User: Which surface of DksA, a bacterial RNA polymerase-binding protein, does this antibody Fv cover?
Target: MNLIAQLGLTPYEIQDEEEYMCEDQLAHFKDYLNAWKSHLLSASVHTEGQIQDDAAAIPDANDRASYESNLGFLLKRNGRERKLVARIDKSISEIDVKSYGFCRSCGADIGLKRLEARPVANECIDCKSLAEDAEKV
Starting design: VH: EVQLQESGPGLVKPGGSLSLSCAASGFTFSDTNMSWVRQTPERGLEWVAYISFRGSTQYAPSTVKGRFTVSRDNAKNTLYLQMNSLTSEDTAVYYCAALRVKGSLAFGYWGQGTLVTVSS VL: DIQMTQSPASLSASVGDRVTITCRASENILDYLAWYQQKPGKSPKLLVYNANELYEGVPSRFSGSGSGTDFSLTISSLQPEDFATYYCQHEAVRQWTFGSGTKLEIK

Co-folded model of the target and the binder:
């Protein structure tokens, strides 16, 4: 199931020769990003509460090694979600100033299809491929 | 050492044409976005043209009239600017610039500049 | 089109002084602003990008700040080699608008 459907939204349907990133398209992606942010923040609050509850119920010394391993995993997951929320916030800001949907490296259209799958994308496919090839070297 | 070297200075009469080149070395040219920027004392720095590593182009409003064309030859590590129908307002120092700042559209490398004079 | 307004147009200062140069964008440009230094007869050199990120090789006495429409470049302790003209620039494909420059002169 793709991300937009999991958030209870429908993909954008292009109307009659619309301009790329017109007001309707920008509004769609802003709704999408806000819904995703709300979902991640809800999950983050739940994870923090679970960490606090688990700490309060710390078992004897024999079970502490298992608890510390689980805590490390939860903290890493929470850190990744915080970084993603920051990327979402940046994308929302770009919508507000009408710079959203254009490659930050070359200025080309990122494209509606790519943005529906990855609404925080800030590079077109070509520039993303170039960066991945540079990492191999 | 990164180097960008523009072609030598040019003198052209109004209505004439001039082609500038910029030889690049010290970095992988074929994966680098490039730009032309010009400068005069009265107008300061003015972006002129941009070309992505894949060849996608953008032009400043002063080139909207179809007078300037940016191009690149990745095999020769060379950036070009074709300037047609020149006027005295095109007199400036022209810089070649490379956009090699990760996550930014800033101009990280600049050539030394070449003077183009459009005069009767 | 976005306009970039720099102030002051010129500034006199002594070695060791703390100097702040400002740049105002006519519209919100987020943090997409660069600062360049240019000495007479030389090409510009990048100092700061994305408003506050120091470019490689630039001395730590330089710093950038601001977001939205109001931006500053600060030199914490001027050195003799810092007397130059400074330009701000909106970092945007299709515009790349420069400010008019601030000339920093020795007092």
């Amino acid at each position: 199931m793709n991300l937009i459907a999991q958030l209870g939204l429908t993909p954008y349907e292009i109307q009659d020769e619309e301009e790329y990133m017109c007001e309707d398209q920008l509004a769609h992606f802003k709704d999408y990003l806000n819904a995703w942010k709300s979902h991640l923040l809800s999950a983050s609050v739940h994870t923090e509460g679970q960490i606090q509850d688990d700490a309060a119920a710390i078992p004897d010394a024999n079970d502490r090694a298992s608890y510390e391993s689980n805590l490390g995993f939860l903290l890493k997951r929470n850190g990744r979600e915080r970084k993603l929320v920051a990327r979402i916030d940046k994308s929302i800001s770009e919508i507000d100033v009408k710079s959203y949907g254009f490659c930050r490296s070359c200025g080309a259209d990122i494209g509606l299809k790519r943005l529906e799958a990855r609404p925080v994308a800030n590079e077109c496919i070509d520039c993303k491929s170039l960066a991945e090839d540079a990492e191999k070297v | 050492e990164v180097q960008l070297q523009e072609s030598g200075p040019g003198l052209v009469k109004p209505g004439g044409s001039l082609s500038l080149s910029c030889a690049a070395s010290g970095f992988t040219f074929s994966d680098t976005n490039m730009s032309w920027v010009r400068q005069t004392p009265e107008r300061g720095l003015e972006w002129v043209a941009y070309i992505s590593f894949r060849g996608s182009t953008q032009y400043a409003p002063s080139t909207v009239k179809g007078r300037f064309t940016v191009s690149r030859d990745n095999a020769k590590n060379t950036l070009y600017l074709q300037m047609n129908s020149l006027t005295s307002e095109d007199t400036a120092v022209y810089y070649c610039a490379a956009l090699r700042v990760k996550g930014s559209l800033a101009f990280g490398y600049w050539g030394q500049g070449t003077l183009v004079t459009v005069s009767s | 089109d976005i306009q970039m307004t720099q102030s002051p147009a010129s500034l006199s200062a002594s070695v060791g002084d703390r100097v702040t140069i400002t740049c105002r964008a006519s519209e919100n440009i987020l943090d997409y602003l660069a600062w360049y230094q240019q000495k007479p007869g030389k090409s510009p050199k990048l100092l700061v990008y994305n408003a506050n990120e120091l470019y490689e090789g630039v001395p730590s006495r330089f710093s950038g700040s601001g977001s939205g429409t109001d931006f500053s470049l600060t030199i914490s302790s001027l050195q003799p080699e810092d007397f130059a003209t400074y330009y701000c620039q909106h970092e945007a494909v299709r515009q790349w608008t420069f400010g008019s420059g601030t000339k920093l002169e020795i007092k």

Expert: It covers a helix face from K90 to V97, the loop around R104 and C106, and a helical patch at D126 and L130. Binder residues carry H: or L: and are numbered sequentially along each chain; target residues have no prefix. All structures and binding outcomes here are computational estimates, and none has been measured.

User: H:G103 grazes R104. What does H:G103W do?

Expert: It is predicted to be tolerated. Tryptophan hydrogen-bonds to E123 without a net gain, so the parent sequence, the best so far, stays.

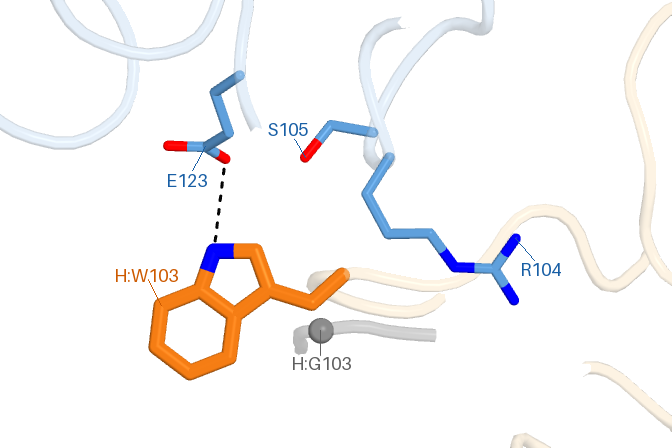
H:G103W near R104, S105 and E123, with the old side chain gray, the new one orange and target residues blue. Throughout, dashed lines are the polar contacts of just the one model drawn; the text goes by what most predictions agree on, which may be fewer bonds.

User: L:N28 rests against V97. What about L:N28F?

Expert: The calculation disfavors it. The ring hardly reaches V97 and may fit this edge poorly, although L:R94 picks up F102.

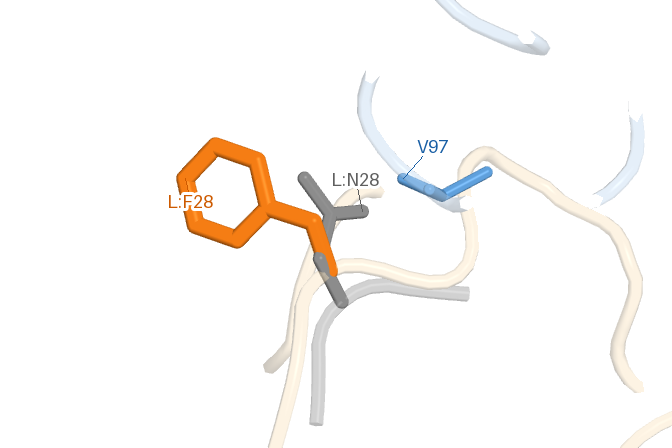
L:N28F beside V97.

User: And H:D31E, where aspartate touches L130?

Expert: Predicted binding is unchanged. The longer acid keeps that contact and finds no new partner.

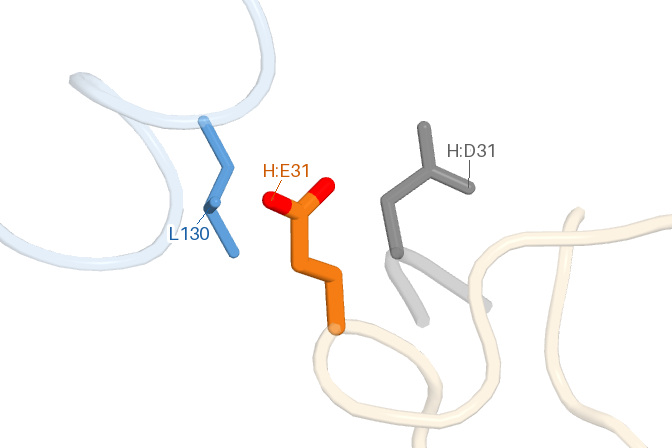
H:D31E beside L130.

User: H:S52 skims C106, H:F53 contacts D126 and L130, and H:R54 forms a salt bridge with D126. How does H:S52T+H:F53M+H:R54Y fare?

Expert: The mutant is computed to be neutral and is not kept. Methionine only brushes L130 and H:D31 loses it, but tyrosine hydrogen-bonds to D126, perhaps standing in for the salt bridge.

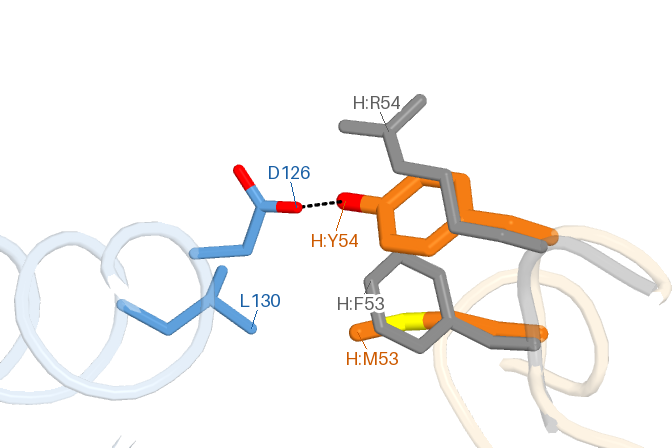
H:F53M and H:R54Y near D126 and L130, with the old binder laid onto the new pose.

User: H:N33 hydrogen-bonds to the S105 backbone, and L:L30 lies against S93, E94 and V97. What comes of H:N33K+L:L30M?

Expert: A weaker binder is expected. Methionine adds K90, while lysine trades the hydrogen bond for contact with C106. A charge may sit poorly there, but neither replacement is tested alone.

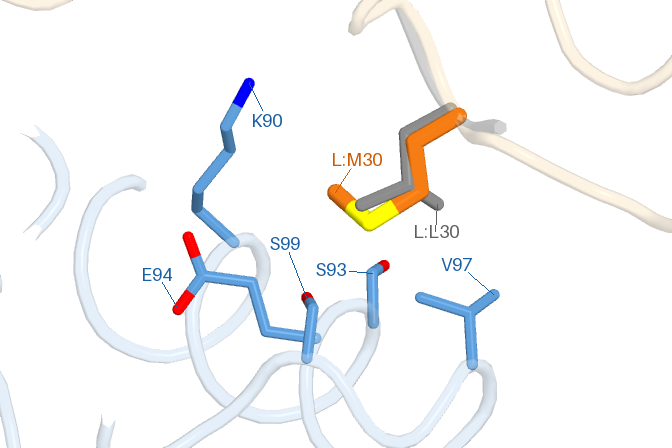
L:L30M among K90, S93, E94, V97 and S99.

User: And H:N33Q+L:L30F at the same positions?

Expert: The model finds no real difference. Glutamine meets C106, phenylalanine swaps V97 for K90, and the pose shifts. New hydrogen bonds to the A108 and Y20 backbones may offset lost packing around D126 and L130.

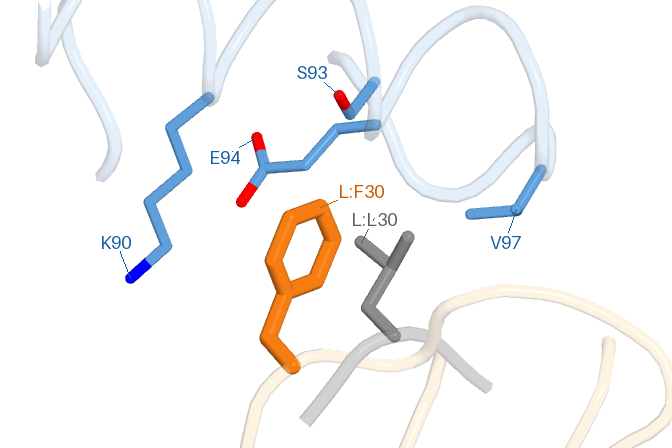
L:L30F among K90, S93, E94 and V97.

User: L:Y32 touches K90 and R104 and hydrogen-bonds to E94. What if it changes along with the S105 and V97 partners, in H:N33D+L:N28K+L:Y32F?

Expert: This is predicted to be severely damaging. No reliable pose emerges, so contacts cannot show which replacement is responsible.

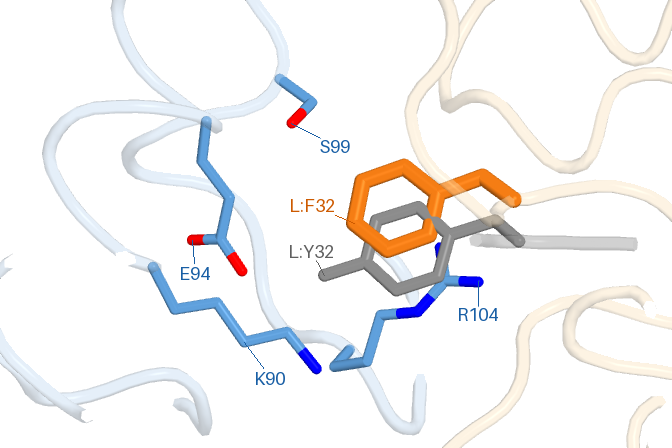
L:Y32F with K90, E94, S99 and R104.

User: H:L105 sits against R104 and S105. What about H:R54E+H:L105W+L:Y32M, which also alters the partners of D126 and E94?

Expert: It is far less likely to bind, by the model, and its placement is uncertain. Glutamate could repel D126 and tryptophan could crowd the loop, though both are conjecture.

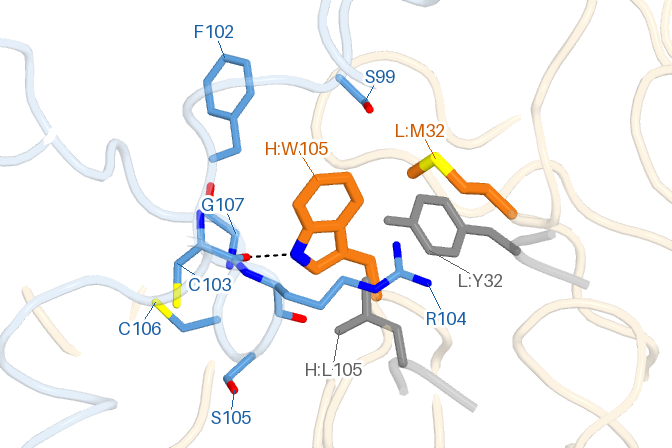
H:L105W and L:Y32M near S99 and the F102 to G107 stretch.

User: Back at the L130 contact, what does H:D31W do?

Expert: It is predicted to be tolerated, with no gain. Tryptophan touches L130 as both acids do, suggesting an undemanding position. The parent sequence is still the starting design.

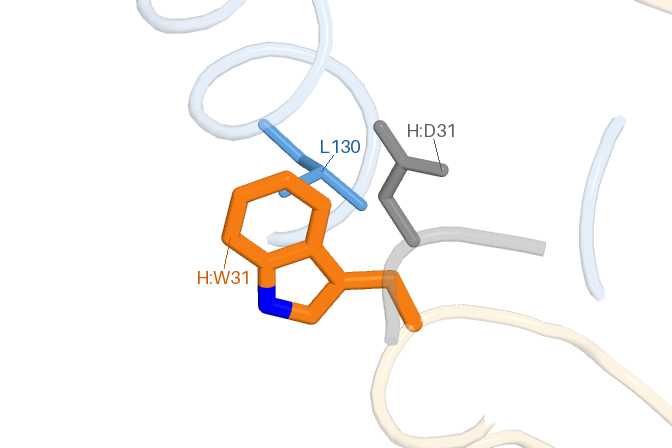
H:D31W beside L130.

User: H:T32 has no steady contact, and H:N33 bonds to S105. How about H:T32V+H:N33Y?

Expert: The pair is computed to be favorable and becomes the parent sequence. Valine stays off the target, while tyrosine lies against C106 and C127. H:L99 also reaches C106, H:K102 forms a salt bridge with E123, and the H:G103 backbone bonds to S105. The gain may come from CDR-H3 settling closer, with the credit shared between the replacements.

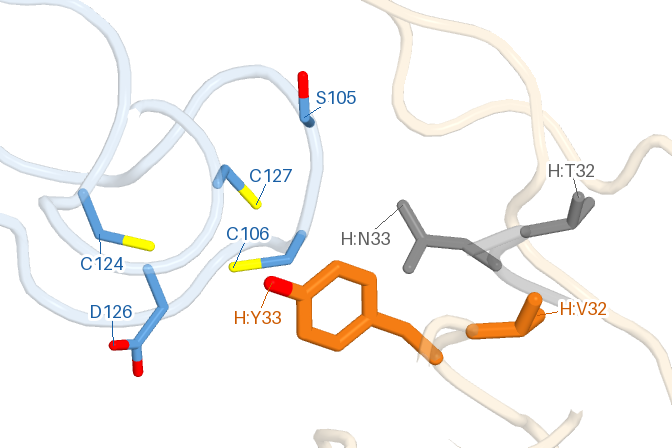
H:N33Y and H:T32V near S105, C106, C124, D126 and C127.

User: Now H:S52 is off the target, H:L105 touches R104, S105 and C106, and L:E91 holds R104 by a salt bridge and a backbone hydrogen bond. What of H:S52V+H:L105M+L:E91D?

Expert: This mutant is expected to be a stronger binder, and all three replacements carry forward. Aspartate keeps both links to R104, and valine makes no steady contact. Methionine reaches G107 and pairs backbones with R104, while L:R94 bonds to the G107 backbone. A closer fit along the loop is plausible, though no single replacement can be credited.

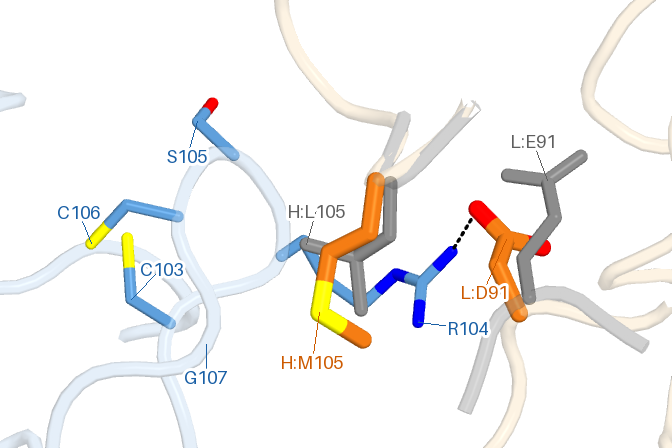
H:L105M and L:E91D along C103 to G107.

User: H:S104 pairs its backbone with that of the target's R104. What happens with H:S104N?

Expert: It is computed to be unfavorable. Its own bond survives, but H:M105 loses its hold on R104 and H:D31 leaves L130. The larger side chain probably disturbs the shape of CDR-H3.

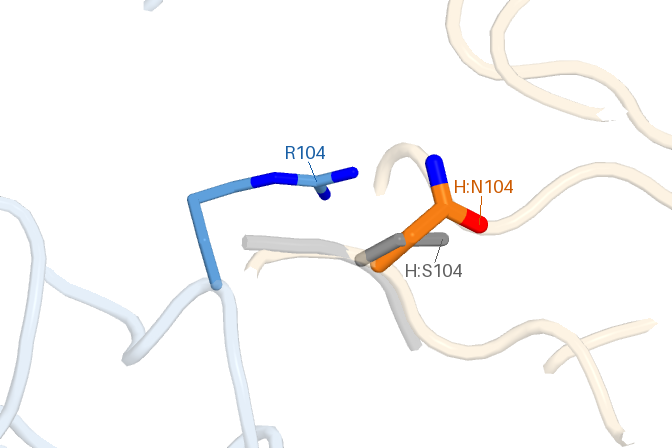
H:S104N beside R104.

User: And H:F53I+H:S104F, changing that serine and the ring against D126 and L130?

Expert: The calculation disfavors it. Isoleucine has no lasting contact, and the new phenylalanine loses the backbone bond, merely grazing R104 and S105. This fits a need for a small residue at H:104, though losing H:F53 may also matter.

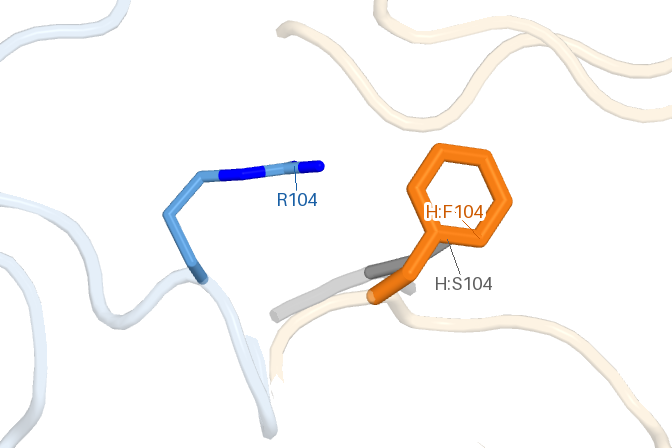
H:S104F beside R104.

User: H:T28 makes no steady contact. What about H:T28L?

Expert: Predicted binding stays level, as does the parent sequence. Leucine is also out of the target's reach.

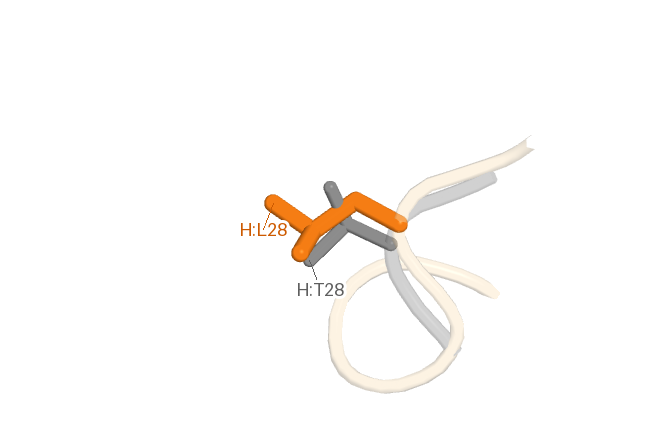
H:T28L, with no target residue close enough to draw.

User: H:Y33 now touches C106 and A108. What does H:Y33A do?

Expert: It is predicted to be advantageous and joins the parent sequence. Alanine keeps C106, H:Y50 gains G107 and a hydrogen bond to the A108 backbone, and H:V52 reaches A108. Removing the ring seems to let CDR-H2 approach, so the earlier gain evidently does not depend on keeping it.

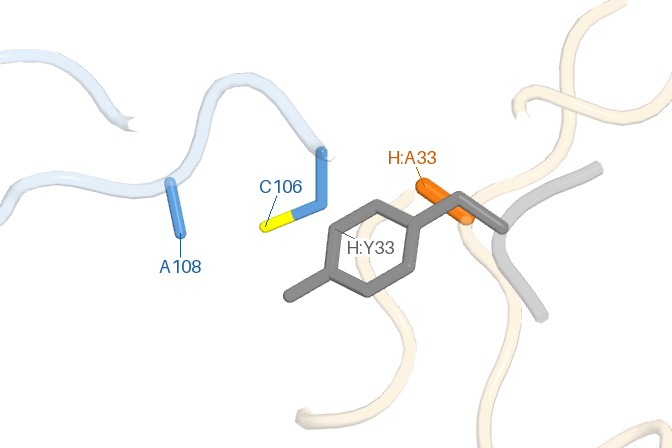
H:Y33A near C106 and A108.

User: L:Y32 still contacts K90, E94 and R104. What about L:Y32F alone?

Expert: It is predicted to be tolerated, but is not adopted. The E94 hydrogen bond goes, as does the salt bridge from L:D31 to K90, yet the ring lies against E94, S99 and R104. The hydroxyl looks dispensable here, so its loss alone may not explain the earlier triple mutant.

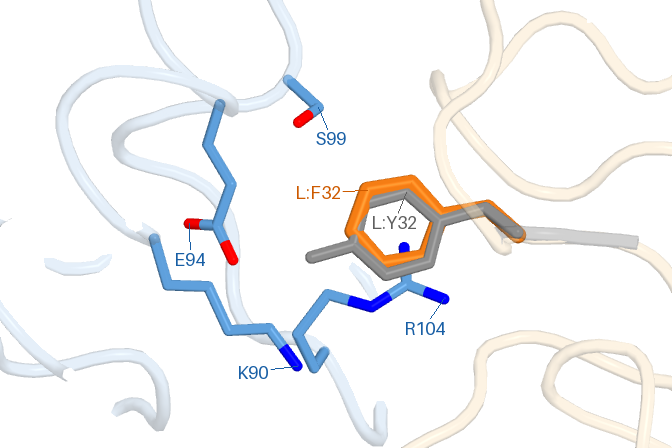
L:Y32F among K90, E94, S99 and R104.

User: L:V93 touches S99. And L:V93F?

Expert: By the model, it is less likely to bind. The ring adds V97 and K98, and L:N50 bonds to R104, so the contacts do not explain the decline.

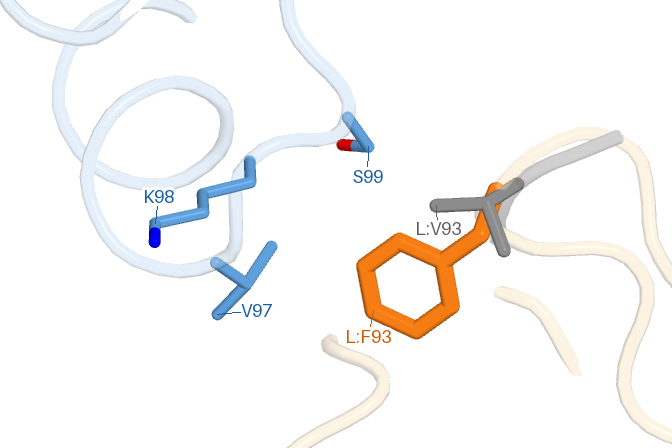
L:V93F near V97, K98 and S99.

User: Which design comes out best overall?

Expert: The one carrying H:T32V+H:N33A+H:S52V+H:L105M+L:E91D. It has a confidently modelled interface and is expected to be a much stronger binder than the start.
Final design: VH: EVQLQESGPGLVKPGGSLSLSCAASGFTFSDVAMSWVRQTPERGLEWVAYIVFRGSTQYAPSTVKGRFTVSRDNAKNTLYLQMNSLTSEDTAVYYCAALRVKGSMAFGYWGQGTLVTVSS VL: DIQMTQSPASLSASVGDRVTITCRASENILDYLAWYQQKPGKSPKLLVYNANELYEGVPSRFSGSGSGTDFSLTISSLQPEDFATYYCQHDAVRQWTFGSGTKLEIK

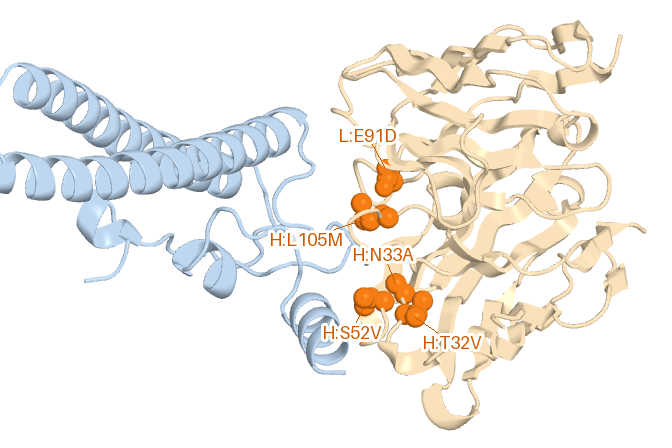
The final complex, with the target pale blue, the binder pale orange and the changed side chains as orange spheres.

User: What does this target want from a binder?

Expert: The predictions favor a close fit along the R104 to A108 loop, largely through its backbone. R104 takes an acid at L:91 and backbone bonds from a small H:S104 and a flexible H:M105. Around C106, alanine at H:33 appears to leave room for H:Y50 and H:V52, and L:R94 holds G107 and D109.

On one flank, the best design meets D126 with the H:F53 ring and the positive H:R54. On the other, it covers the helix with L:L30, an aromatic ring at L:32 and an acid at L:31 facing K90. H:28, H:31 and H:103 accept larger residues without predicted benefit.

The calculation disfavors enlarging H:104 and placing phenylalanine at L:28 or L:93. Charges at H:33 and an acid at H:54 are also suspect, though they appear only in combination with other replacements.